# Designing a minibinder for an anti-sigma factor antagonist

The target is the anti-sigma factor antagonist from *Desulfocurvibacter africanus*.

Target sequence: MEEFRVDTIGEARVIRFAGEITMDNAQELKNRGRQVVEGQGRAVVMDLSKVTFIDSSGIGFLIVLKSRCDEAGKRFALLSPSVQVRKTLRLVQLDAIFPVAANEGDMARILSL

Starting binder sequence: MKLSFKYLKKLLKIFLKTIKKTIKKVKNPEDKEKLEKLEQKIEELIKKKGNRDDLKKEFKELVKQAKPYLGDISKFLLDLFDFVFYFDDQ

Every structure and every effect on binding described here comes from a computer prediction, with nothing measured.

## The binder's N-terminus and helix 4

Q: The first mutant combines K2E, L77M and F87R. Binder K2 grazes target S67 and E71, and L77 rests on target V92. F87 lies against target A26, K30, G60, F61 and V64, with a backbone hydrogen bond to K30. Is predicted binding better after these edits, or not?

A: Not. It's worse, so the starting binder remains the working design. M77 still meets V92 and E2 brushes target R68, but R87 reaches only target Q27. Losing an aromatic ring from a largely nonpolar patch is a plausible cause, though the edits are not separated.

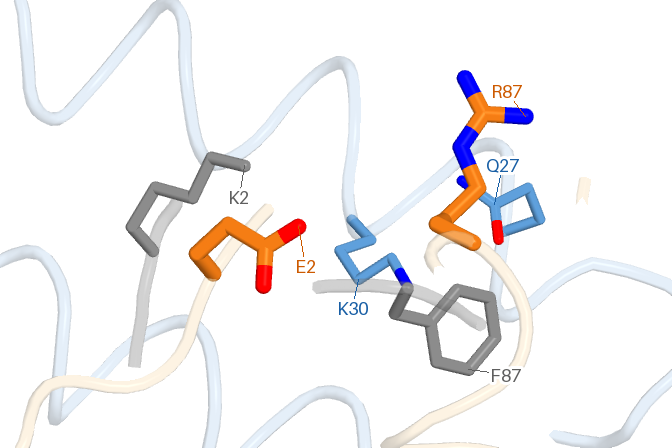
F87R and K2E near target Q27 and K30, with the old binder laid onto the new pose, old side chains gray, new ones orange and target residues blue. These views use one predicted model apiece and draw its polar contacts as dashes; the description keeps to bonds found in a majority of the models.

Q: Binder M1 touches target K30, R34, V64, L65 and R68; Y7 touches I63, K66 and S67; and L80 sits against I59, I63 and L94. Is the binder improved in the model by M1L, Y7H and L80R?

A: It appears not; predicted binding worsens sharply, and the mutant cannot be placed reliably on the target. A charged arginine among hydrophobic side chains is the natural suspect, but the other edits may contribute.

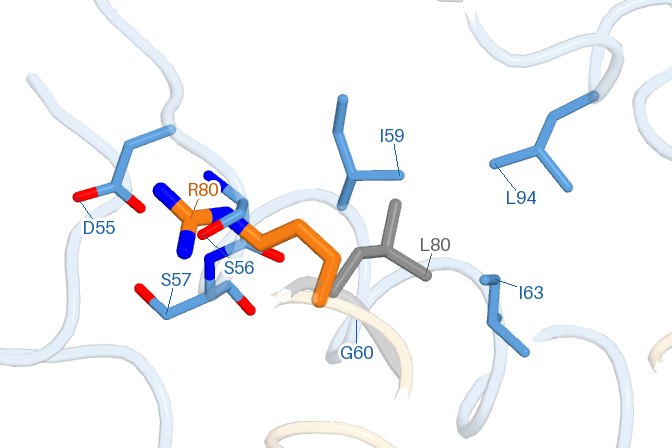
L80R near target I59, I63 and L94, with the mutant laid onto the earlier design's pose.

Q: Binder I73 leans on target L91, while Q90, the binder's C-terminal residue, skims target Q27 and K30. Which direction does predicted binding move with I73V and Q90N?

A: Upward, and this mutant becomes the working design. V73 keeps the L91 contact, and N90 forms a backbone hydrogen bond with K30. That bond may steady the tail, although either edit could supply the gain.

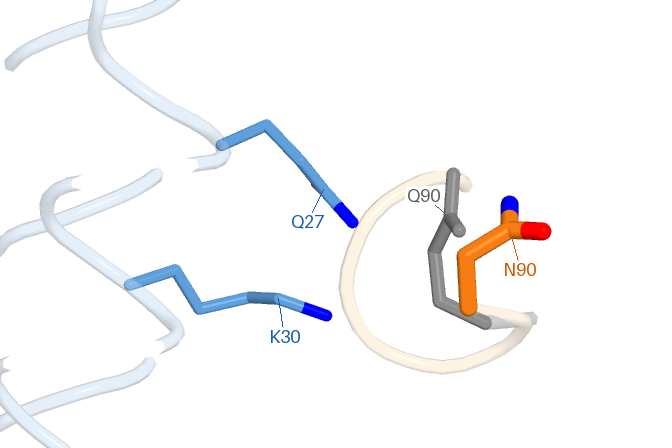
Q90N beside target Q27 and K30.

## The face of helix 1

Q: Binder K10 and I14 both touch target I97, and K10 lies near the like-charged target K66. Is the K10Q, I14M mutant predicted to bind less well than the working design?

A: Yes, less well. Q10 finds no lasting partner, and M14 shifts to target L94. Giving up these contacts with I97 may cost more than removing the charge repulsion saves.

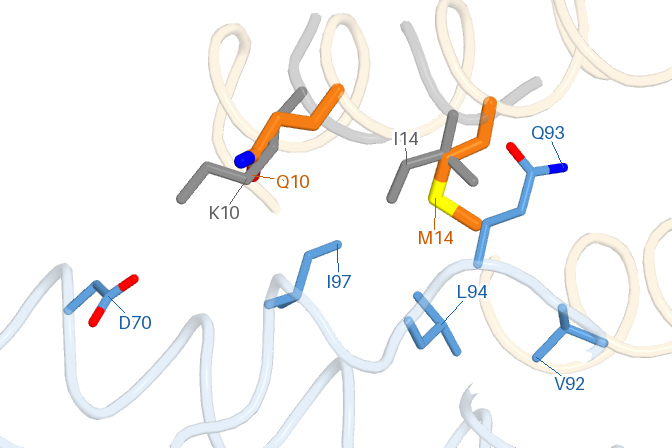
I14M and K10Q with target D70, Q93, L94 and I97.

Q: Binder L11 presses against target I63. Is computed binding better after L11T, or not?

A: Not. It's far worse, and the model finds no dependable arrangement for the complex. Threonine is shorter, more polar and less suited to a helix, so leucine probably matters for covering I63, supporting the binder's fold, or both.

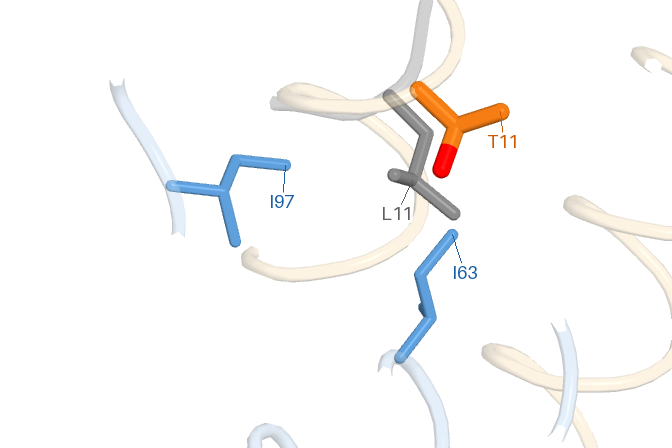
L11T near target I63 and I97, with the mutant laid onto the earlier design's pose.

## The patch around target L91 and V92

Q: Binder L77 rests on target V92. Is the binder predicted to improve with L77F?

A: It appears not; binding worsens. F77 touches the same valine, so the contacts leave the loss unexplained. The ring adds bulk without finding another partner.

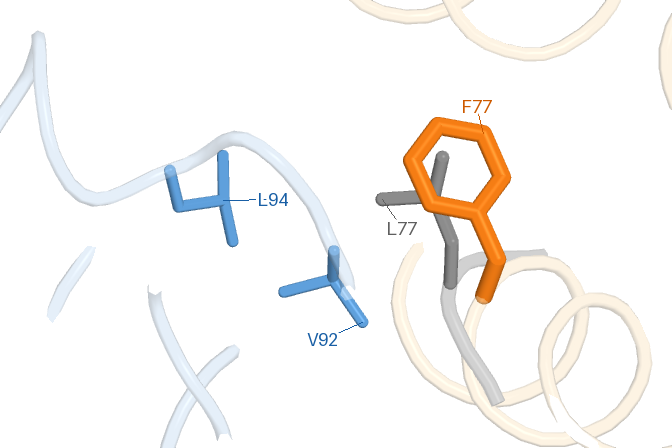
L77F beside target V92 and L94.

Q: Binder V73, in helix 4, touches target L91. Which direction does modelled binding move with V73P?

A: Upward, and V73P joins the working design. P73 stays on L91, while binder L77 gains target L94 and binder Y7 loses target I63. Proline restricts the backbone, which may help seat this stretch of helix.

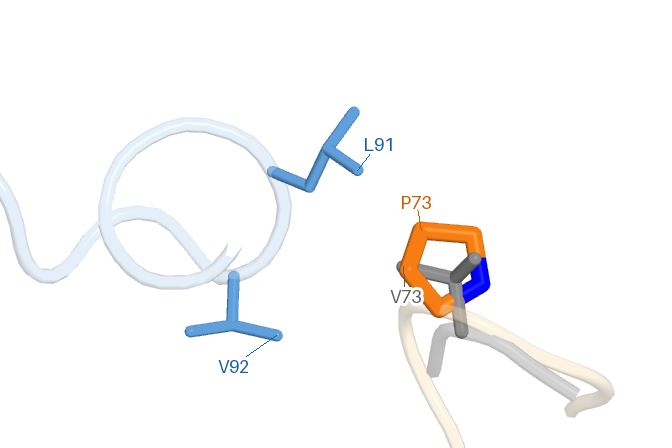
V73P beside target L91 and V92.

## The surface around target G60, I63 and S67

Q: Binder V84 covers target G60 and I63. Is the V84A mutant expected to bind less well than the working design?

A: Yes, less well, so valine stays. A84 touches the same residues, but its lone methyl group presumably fills the space less completely in this setting.

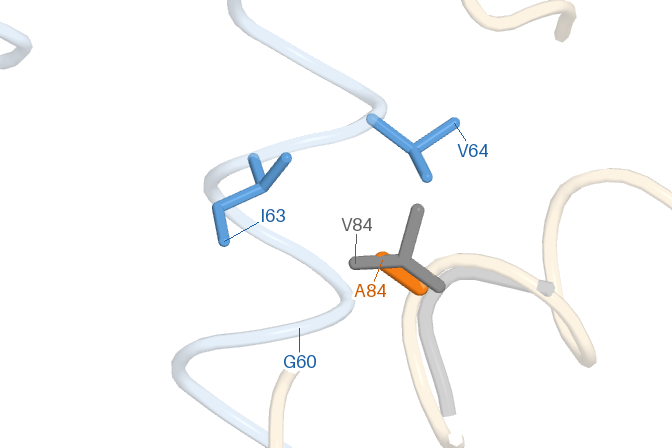
V84A facing target G60, I63 and V64.

Q: Binder L11 and V84 share target I63, and V84 also meets G60. Is predicted binding better after L11A and V84L, or not?

A: Not. It's much worse. L84 keeps both partners, but A11 has no stable hold on the target. This echoes L11T and suggests that position 11 needs a long hydrophobic side chain, though V84L may add to the loss.

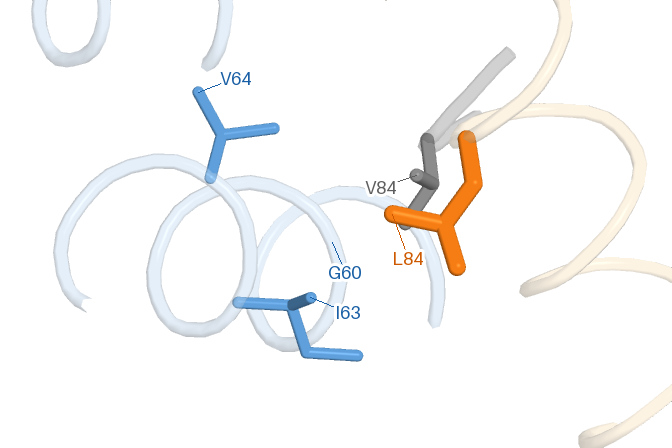
V84L facing target G60, I63 and V64.

Q: In the working design, binder K2 has no consistent partner, Y7 touches target S67, and V84 covers target G60 and I63. Is the binder improved in the model by K2A, Y7M and V84A?

A: It appears so, by a wide margin, and all three edits enter the working design. M7 stretches across target I63, K66, S67 and I97. A2 settles on target V64 and R68 and makes a backbone hydrogen bond to S67. Binder L3 gains V64, and S4 hydrogen-bonds to S67, while A84 only skims G60, I63 and V64.

A flexible methionine may fit this surface better than tyrosine, and removing a lysine may ease the approach to R68. Since V84A alone was unfavorable, the gain probably comes from the other edits or from the combination.

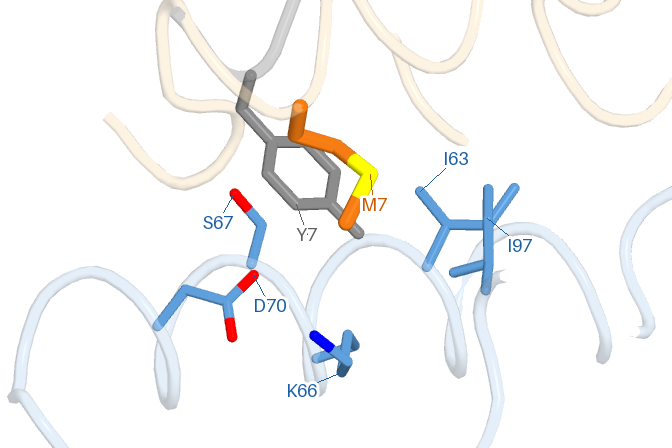
Y7M among target I63, K66, S67, D70 and I97.

## Helix 4 along target S56 to G60

Q: Binder F76 spans target D55, S56, I59, T88 and V92, and A84 lightly meets G60, I63 and V64. Which direction does predicted binding move with F76L and A84E?

A: Steeply downward. L76 retains only V92, E84 has no settled contact, and binder A2 loses its grip. Both a smaller side chain at 76 and a charge facing nonpolar surface could be responsible.

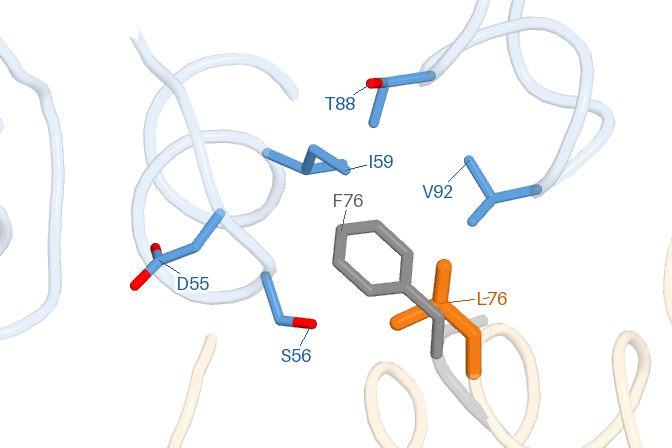
F76L with target D55, S56, I59, T88 and V92.

Q: Binder F83 lies on target M23, S56 and S57, and A84 sits loosely over G60, I63 and V64. Is the F83Y, A84L mutant predicted to bind less well than the working design?

A: Yes, less well. Y83 keeps the same partners and L84 presses on G60 and I63, but binder A2 loses target R68 and binder L3 loses target V64. The larger leucine may crowd the N-terminus away.

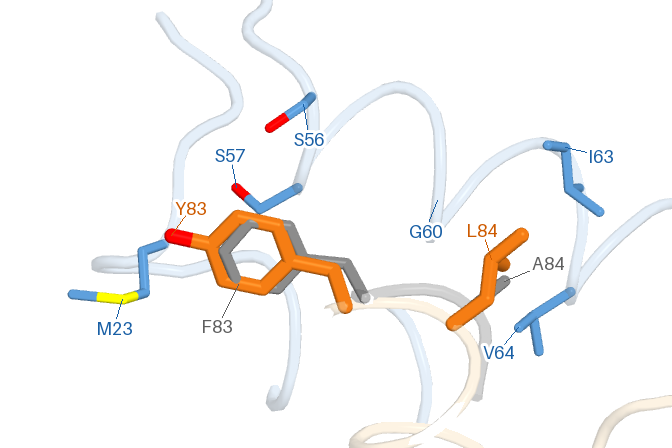
F83Y and A84L with target M23, S56, S57, G60, I63 and V64.

Q: Binder L3 touches target V64, F76 spans D55, S56, I59, T88 and V92, and F83 covers M23, S56 and S57. Is computed binding better after L3F, F76E and F83W, or not?

A: Not. It's far worse. F3 adds target I63 and W83 preserves the old contacts, but E76 only grazes S56 and V92. Trading a broad ring for a negative charge near target D55 is the likeliest cause, though it is not tested alone.

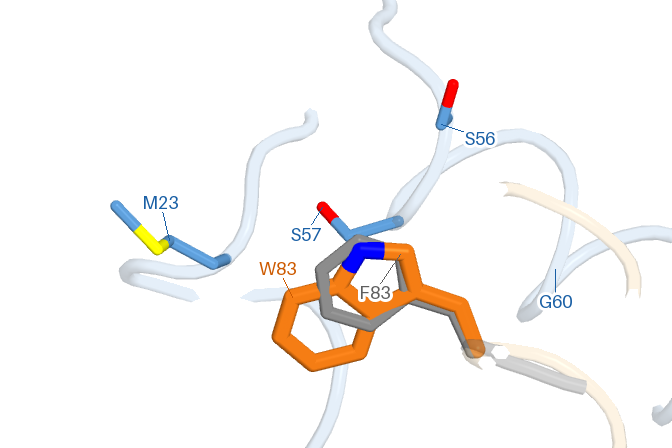
F83W beside target M23, S56, S57 and G60.

## Target Q93, L94 and S67

Q: Binder K17 lies along target Q93, and L80 touches target S56, I59 and L94. Is the binder predicted to improve with K17E and L80Q?

A: It appears not; binding worsens. E17 hardly reaches Q93, and Q80 keeps S56 and I59 but loses L94. As with L80R, a polar group may suit this hydrophobic spot poorly, although neither edit at 80 is made alone.

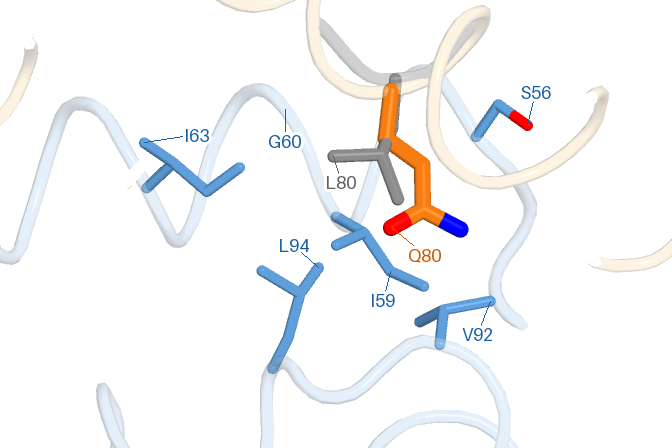
L80Q among target S56, I59, I63 and L94.

Q: Binder S4 touches target E71 and forms both backbone and side-chain hydrogen bonds with target S67. Which direction does modelled binding move with S4T?

A: Nowhere; it stays about flat, and serine is kept. T4 retains E71 and the backbone bond, which suggests that the lost side-chain bond is dispensable.

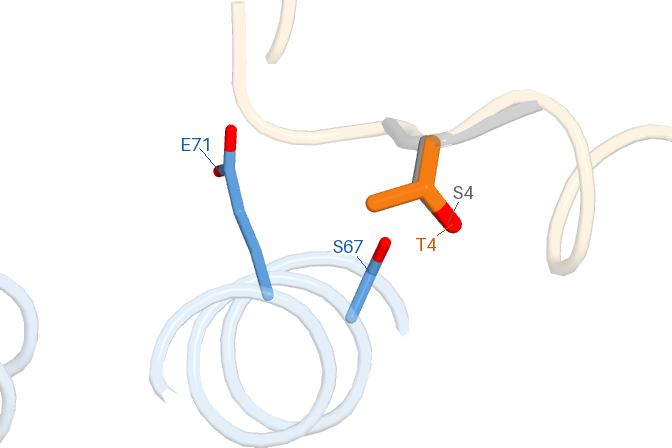
S4T beside target S67 and E71.

## Where helices 1 and 4 meet the target

Q: Binder F76 covers target D55, S56, I59, T88 and V92, while A84 brushes G60, I63 and V64. Is the F76H, A84Y mutant expected to bind less well than the working design?

A: Yes, far less well. The smaller, more polar H76 makes no lasting contact. Y84 reaches I59, G60 and I63, but binder L11 loses I63, L3 loses V64 and A2 loses target R68. The tyrosine may displace its neighbors, compounding the loss of phenylalanine.

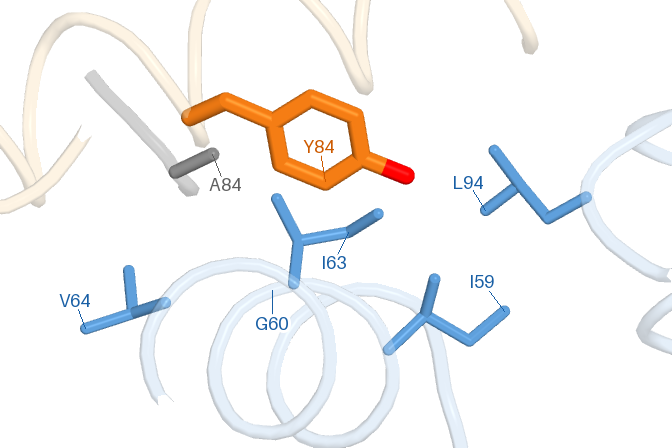
A84Y among target I59, G60, I63, V64 and L94.

Q: Binder I14 touches target Q93 and I97. Is predicted binding better after I14V, or not?

A: Not better; essentially unchanged, so isoleucine stays. V14 keeps Q93 and trades I97 for target L94, apparently a fair exchange for a similar branched side chain.

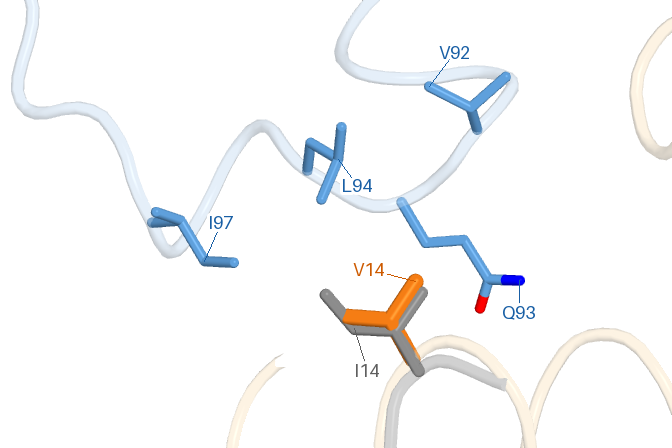
I14V with target Q93, L94 and I97.

Q: Binder F83 rests on target M23, S56 and S57. Is the binder improved in the model by F83Y alone?

A: It appears not; little changes, and phenylalanine stays. Y83 has the same partners, so the added hydroxyl seems tolerated. This points to A84L as the likely liability in the earlier F83Y, A84L mutant.

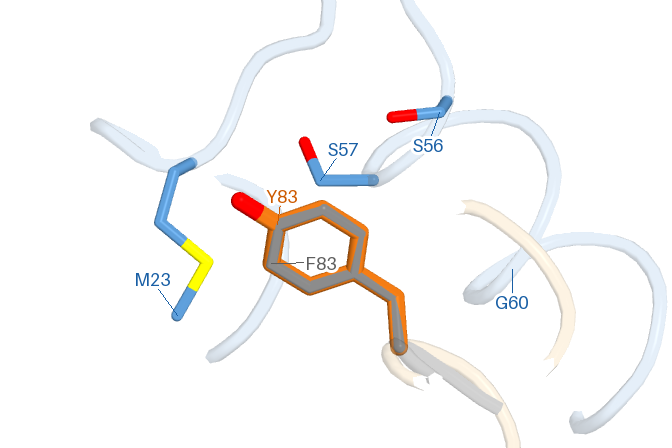
F83Y beside target M23, S56, S57 and G60.

Q: Binder F83 covers target M23, S56 and S57, and A84 skims G60, I63 and V64. Which direction does predicted binding move with F83Q and A84Y?

A: Sharply downward. Q83 loses M23 and only brushes the serines. Y84 meets G60 and I63, and binder A2, L3 and L11 shed the same contacts as in the other A84Y mutant. The repetition supports crowding by tyrosine, though losing the ring at 83 may also hurt.

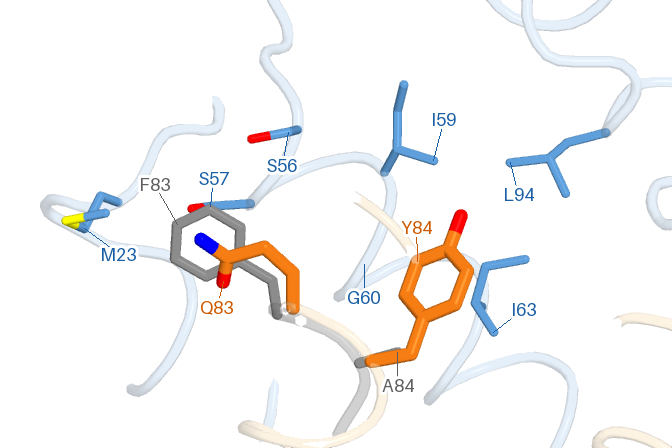
F83Q and A84Y with target M23, S56, S57, G60 and I63.

## What this target wants

The best design carries K2A, Y7M, I73P, V84A and Q90N. It has a confidently modelled interface and is predicted to bind far better than the start.

Final binder sequence: MALSFKMLKKLLKIFLKTIKKTIKKVKNPEDKEKLEKLEQKIEELIKKKGNRDDLKKEFKELVKQAKPYLGDPSKFLLDLFDFAFYFDDN

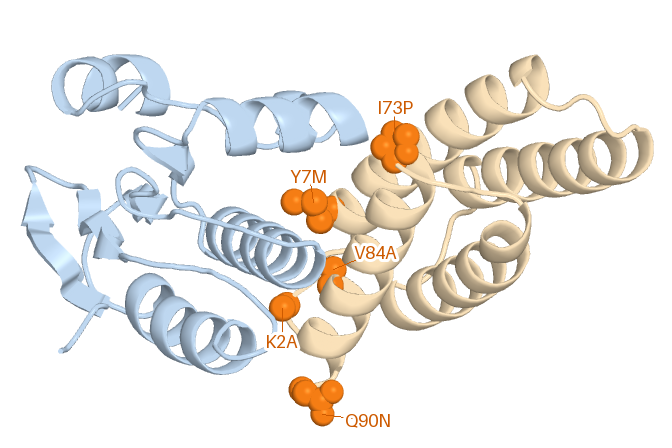
The whole final complex, with the target pale blue, the binder pale orange and side chains that differ from the start as orange spheres.

The predictions favor hydrophobic coverage of target I59, I63, V92, L94 and I97 by two binder helices. On helix 1, that means methionine at 7, leucine at 11, and isoleucine or valine at 14. On helix 4, they favor proline at 73, leucine at 77 and 80, phenylalanine at 76 and 87, and phenylalanine or tyrosine at 83.

At the edges, the favored design lays A2, L3 and a serine or threonine at 4 along target V64 to E71, while N90 makes backbone hydrogen bonds with target Q27 and K30. With that N-terminus, position 84 does best as a small alanine.

The predictions argue against shortening L11, enlarging L77 to phenylalanine, adding bulk at 84, or placing polar or charged side chains at 76, 80 and 87. Much of this rests on combined edits, and as V84A shows, an edit that is unfavorable alone can still belong to a better design.